User: The target is SH1084, an uncharacterized protein from Staphylococcus haemolyticus: MTKKVAIILSNEFEDIELTSPKEAIEEAGFETEIIGDTANAEVVGKHGEKVIVDVSIADAKPEDYDGLLIPGGFSPDHLRGDAEGRYGTFAKYFTKNDVPAFAICHGPQILIDTDDLNGRTLTAVLNVRKDLSNAGANVVDESVVVDKNIVTSRTPDDLDDFNREIVKQLQA

The starting design is a 67-residue minibinder: MSPLYRRVMRRLRGYYRRFRRRGNRAMASYARLVARIIRRRYLATGDLRWVARRFARFARLARHYLQ

How does it sit on the target?

Model: Its second and third helices lie against a largely acidic surface. On helix 2, Ala26 touches target Pro156, and Tyr30 rests across target Ile16, Thr19, Ser20 and Glu23. On helix 3, His64 and Tyr65 meet the target's His47 loop. Binder arginines pair with target Glu23, Glu27 and Glu49. All structures and binding changes here are computational predictions, not observations.

User: Does R39E gain or lose affinity relative to the parent, meaning the best design so far?

Model: Neither, as predicted. Binder position 39, on helix 2, makes no lasting target contact as arginine or glutamate, which probably explains why reversing its charge matters little. The starting design remains the parent.

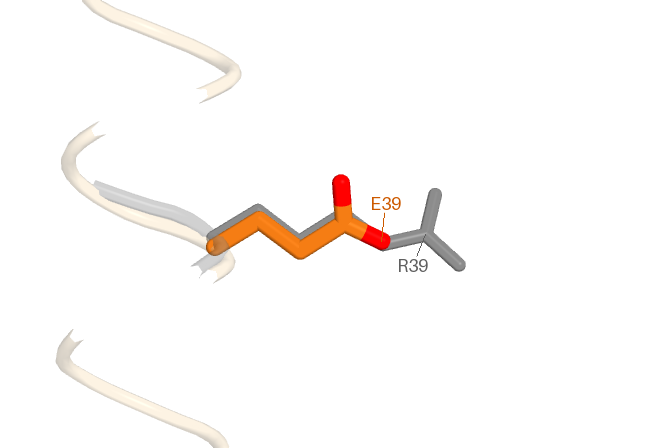
R39E has no target residue near enough to draw; close-ups show old side chains in gray, new ones in orange and target residues in blue. These views use one predicted model apiece and draw its polar contacts as dashes; some don't hold up in repeat predictions, and the text doesn't count them.

User: Should A26R bind worse than the parent?

Model: Yes, it is expected to bind far worse. Binder Ala26 fits against target Pro156, and with arginine there the binder has no reliable placement. The spot probably lacks room for a long side chain, so alanine stays.

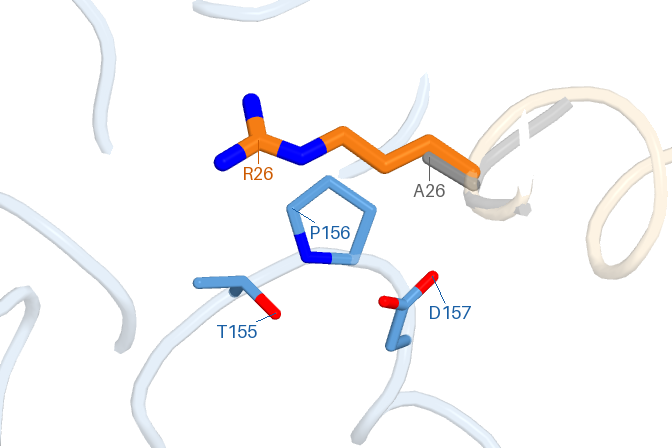
A26R near target Thr155, Pro156 and Asp157, with the old binder overlaid on the new pose.

User: Is L61T an upgrade?

Model: No, a slight predicted downgrade. On helix 3, binder Leu61 leans against target Asp15, whereas the shorter threonine only grazes target Ile16 and Glu49. Reduced packing may be the cost, although salt bridges also shift elsewhere. Leucine is retained.

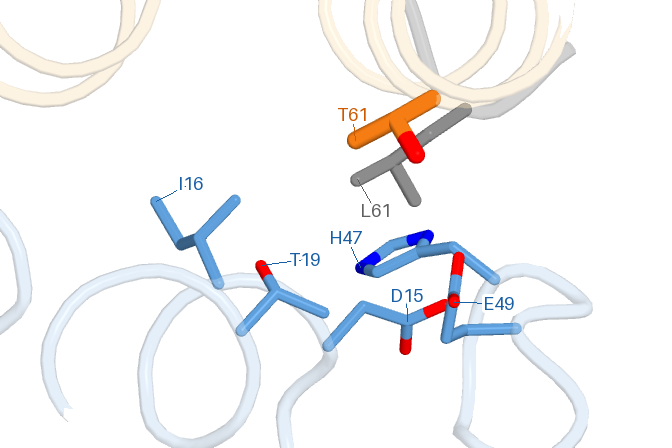
L61T among target Asp15, Ile16, Thr19, His47 and Glu49.

User: Does R40K strengthen binding?

Model: No, modelled binding stays about the same. Either side chain at this helix 2 position forms a salt bridge with target Glu27, suggesting that both positive groups serve similarly. The parent is unchanged.

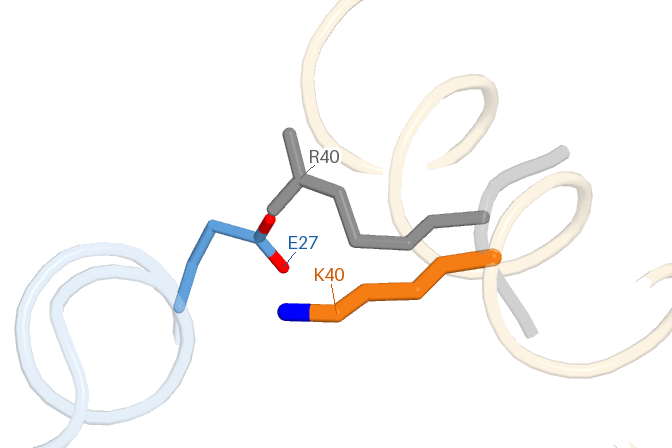
R40K beside target Glu27.

User: What is the net effect of M1L/L61I?

Model: Essentially none on computed binding. Binder residue 1, in a loop, has no persistent target contact in either form. Binder Ile61 trades leucine's contact with target Asp15 for target Thr19 and Glu49, so a similarly sized hydrophobic side chain appears acceptable. Neither substitution is kept.

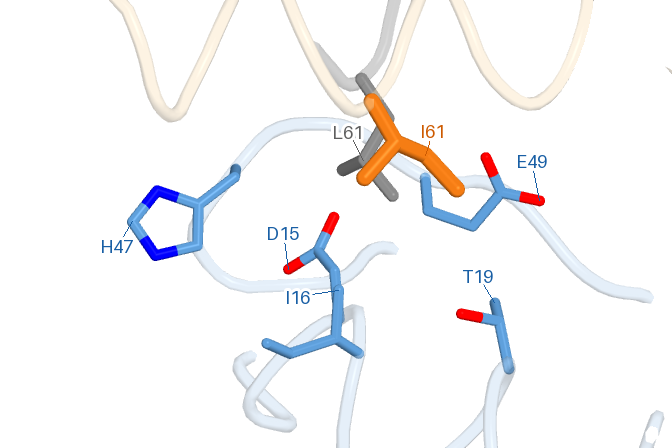
L61I with target Asp15, Thr19 and Glu49 among its neighbours.

User: How does L4A/I37T look for binding?

Model: Promising: predicted binding improves greatly, and this becomes the parent. On helix 2, binder Ile37 sets a hydrocarbon side chain against target Glu23. Threonine preserves that contact and adds hydrogen bonds to target Glu23 and Glu27, its hydroxyl suiting these carboxylates. The gain comes even though binder Tyr30 loses its hydrogen bonds to the target and binder Arg57 loses its salt bridge to target Glu23.

Binder position 4, on helix 1, has no regular target contact before or after. That makes I37T the likelier cause, but the pair does not separate their effects.

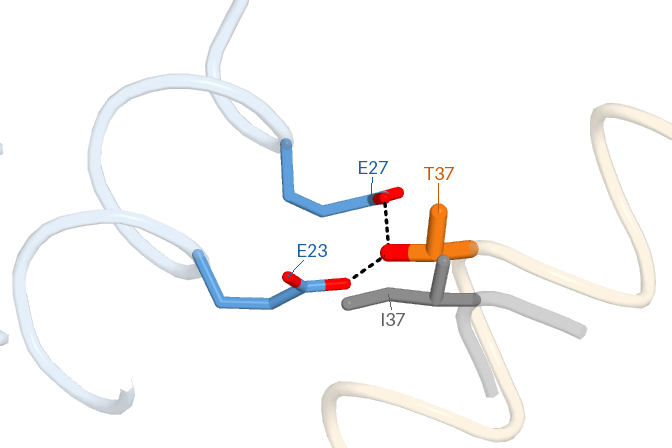
I37T beside target Glu23 and Glu27.

User: Does S29H/T37I gain or lose affinity?

Model: It loses a great deal of predicted affinity and is dropped. On helix 2, binder Ser29 hydrogen-bonds to target Asp160; histidine instead lies against target Leu159 and Asp160 and bonds to target Asn163. Binder Ile37 touches target Glu27 but cannot make threonine's hydrogen bonds. This fits a preference for polarity at 37, though the bulkier His29 may also contribute.

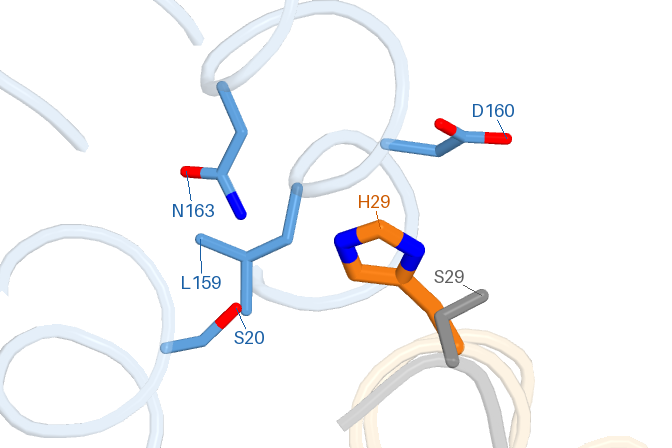
S29H near target Ser20, Leu159, Asp160 and Asn163.

User: Should R36K/T37R bind worse than the parent?

Model: No, it is expected to bind about the same. On helix 2, binder Lys36 settles against target Glu27, which Arg36 hardly reaches. Binder Arg37 replaces threonine's hydrogen bonds with salt bridges to target Glu23 and Glu26, while binder Arg57 loses its bridge to target Glu49. These exchanges may roughly cancel, and the parent stands.

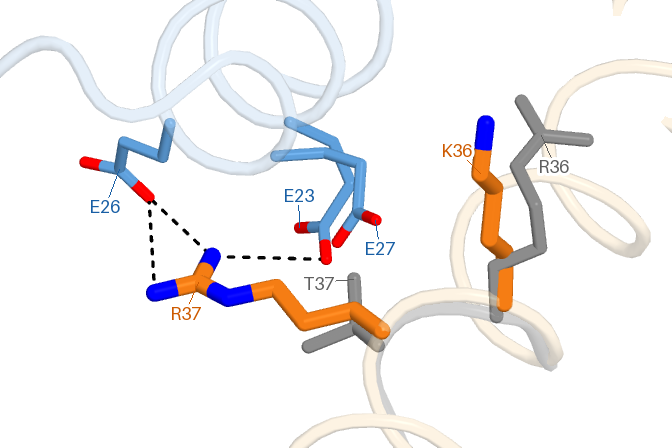
T37R and R36K with target Glu23, Glu26 and Glu27.

User: Is Y65Q an upgrade?

Model: No, a predicted downgrade. Near the end of helix 3, binder Tyr65 lies against target Ile16 and His47 and hydrogen-bonds to target Glu14 and the Ile16 backbone. Glutamine merely brushes target His47. Although polar, it apparently cannot replace the ring's broad surface and reach, so tyrosine stays.

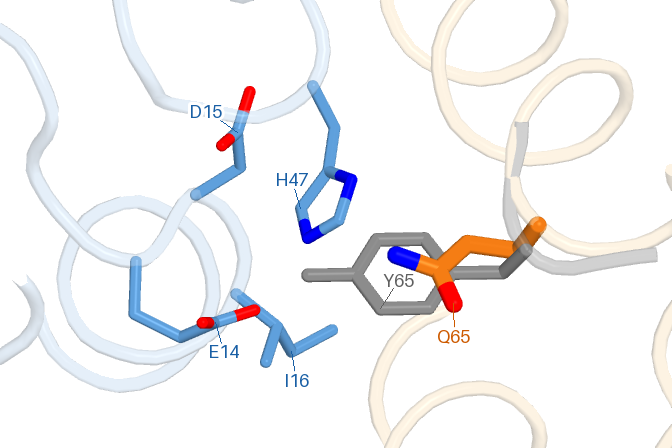
Y65Q near target Glu14, Asp15, Ile16 and His47.

User: Does Y30S/R36N strengthen binding?

Model: No, modelled binding gets far weaker, and no dependable bound arrangement emerges. Serine is too small to cover target Ile16, Thr19, Ser20 and Glu23 as binder Tyr30 does. Binder Arg36 only skims target Glu27, so losing the ring is the likelier cause, but asparagine also removes a positive charge near acidic residues. Neither is kept.

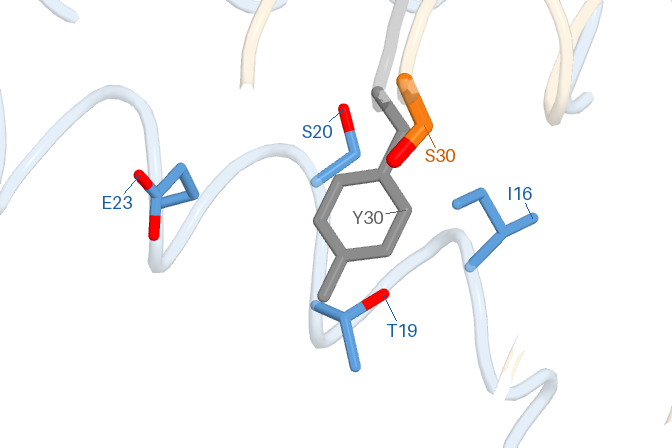
Y30S with target Ile16, Thr19, Ser20 and Glu23.

User: What is the net effect of R36K alone?

Model: A slight net gain in computed binding, making this the parent. Binder Lys36 keeps the positive charge and meets target Glu27 more fully than arginine, and binder Leu33 gains contact with target Glu23. Since R36K/T37R only breaks even, arginine at 37 seems to offer no advantage over threonine.

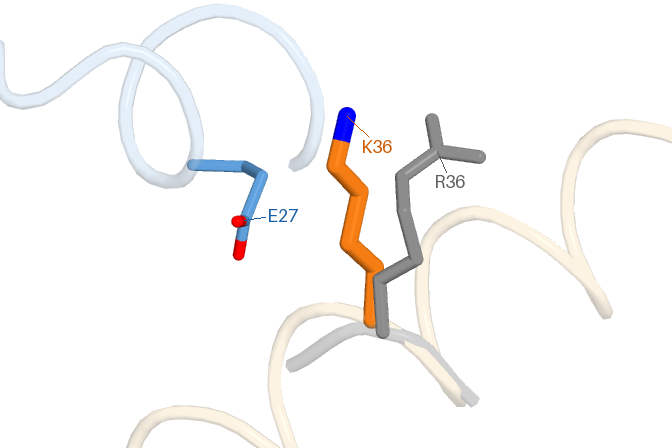
R36K beside target Glu27.

User: How does V34K/L61K look for binding?

Model: Poor: predicted binding deteriorates sharply, leaving the binder's placement uncertain. In the parent, Val34 on helix 2 scarcely meets target Glu23, and binder Leu61 rests on target Asp15. Lysines might seem suited to those acids, but replacing hydrophobic residues could disturb packing within the binder or at the interface. Either substitution could be responsible, and both are discarded.

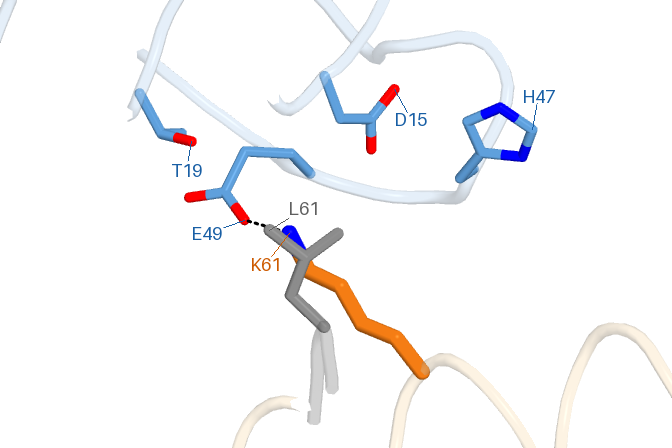
L61K near target Asp15, Thr19, His47 and Glu49.

User: Does H64R gain or lose affinity?

Model: It gains predicted affinity and becomes the parent. On helix 3, binder His64 touches target His47 and hydrogen-bonds to its backbone. Arginine preserves both interactions and also reaches target Gly48. Its length probably covers more of this surface, and its charge may suit the acidic surroundings, although no new salt bridge appears.

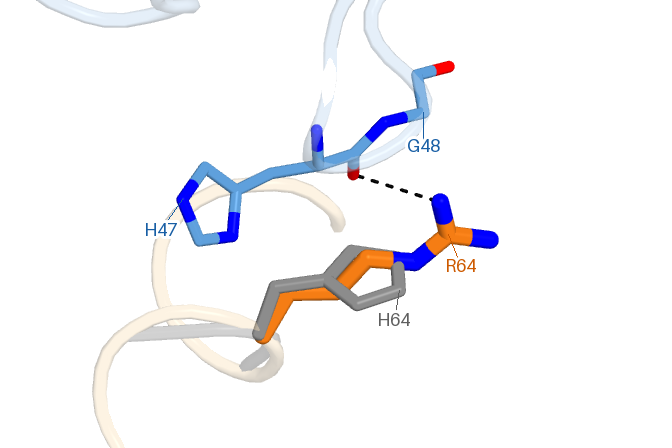
H64R beside target His47 and Gly48.

User: Should L33Y bind worse than the parent?

Model: Yes, far worse in the prediction. On helix 2, binder Leu33 nestles against target Ala24; with tyrosine, no trustworthy complex emerges. The larger, rigid ring probably cannot fit between the binder and target helices, so leucine remains.

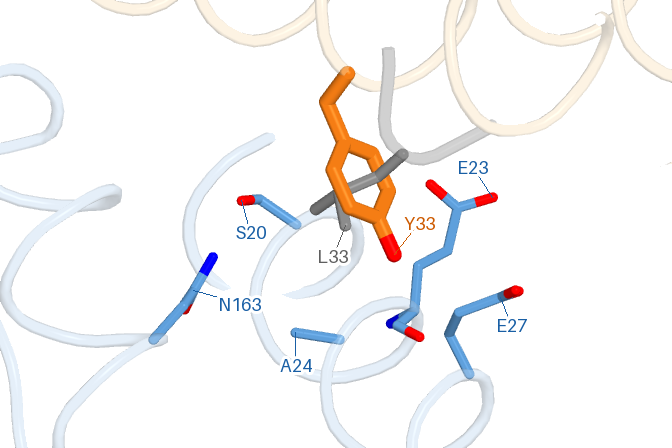
L33Y among target Ser20, Glu23, Ala24, Glu27 and Asn163.

User: Is Y30N an upgrade?

Model: No, a large predicted downgrade, with no well-defined docking, so it is dropped. This variant isolates binder Tyr30, which spans target Ile16, Thr19, Ser20 and Glu23. The parent already lacks that tyrosine's original hydrogen bonds, so the likely loss is the ring's packing, which a small amide cannot supply.

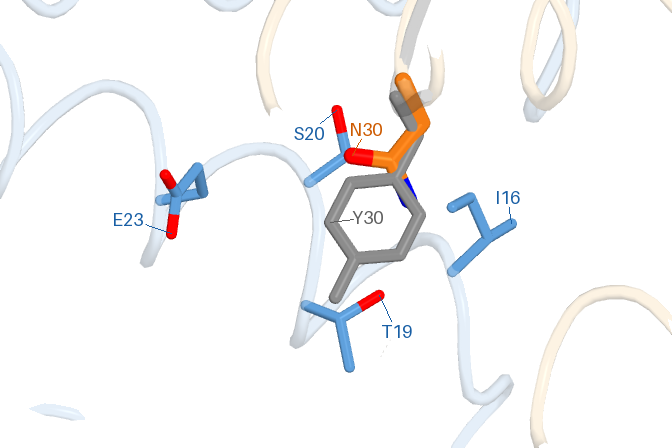
Y30N with target Ile16, Thr19, Ser20 and Glu23.

User: Which design is best overall?

Model: The one carrying L4A/R36K/I37T/H64R, which has a confidently modelled interface and is predicted to bind far better than the start: MSPAYRRVMRRLRGYYRRFRRRGNRAMASYARLVAKTIRRRYLATGDLRWVARRFARFARLARRYLQ

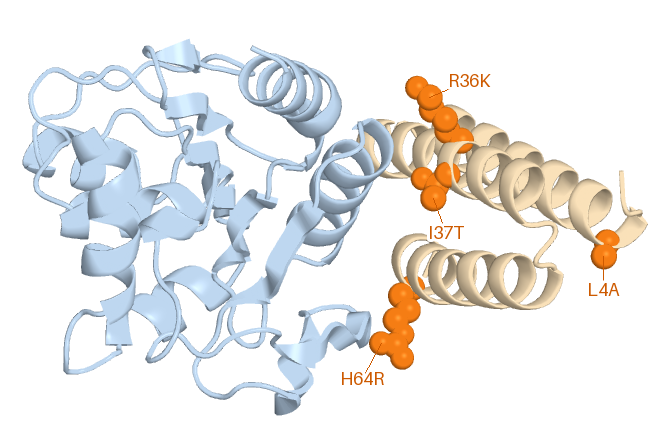
The final complex, with the target pale blue, the binder pale orange and side chains that differ from the start as orange spheres.

User: What does this target want from a binder?

Model: The predictions favor a closely fitted helix 2, with small Ala26 against target Pro156, aromatic Tyr30 across the target helix bearing Ile16, and Leu33 against target Ala24. At binder position 37 they favor a hydrogen-bond donor facing target Glu23, with threonine retained and arginine apparently tolerated, though that evidence comes from paired substitutions. Binder Ser29 keeps its bond to target Asp160, while binder Lys36 and either arginine or lysine at 40 suit target Glu27.

On helix 3, they favor leucine or isoleucine at 61, arginine at 64 along target His47 and Gly48, and tyrosine at 65 against target Ile16 and His47. Binder Arg54 and Arg57 pair with target Glu23 and Glu49, though no variant tests them.

They disfavor extra bulk at binder positions 26 and 33, replacing Tyr30 or Tyr65 with smaller polar residues, and putting lysines at both 34 and 61. Even on this acidic surface, positive charge appears useful only where the side chain also fits.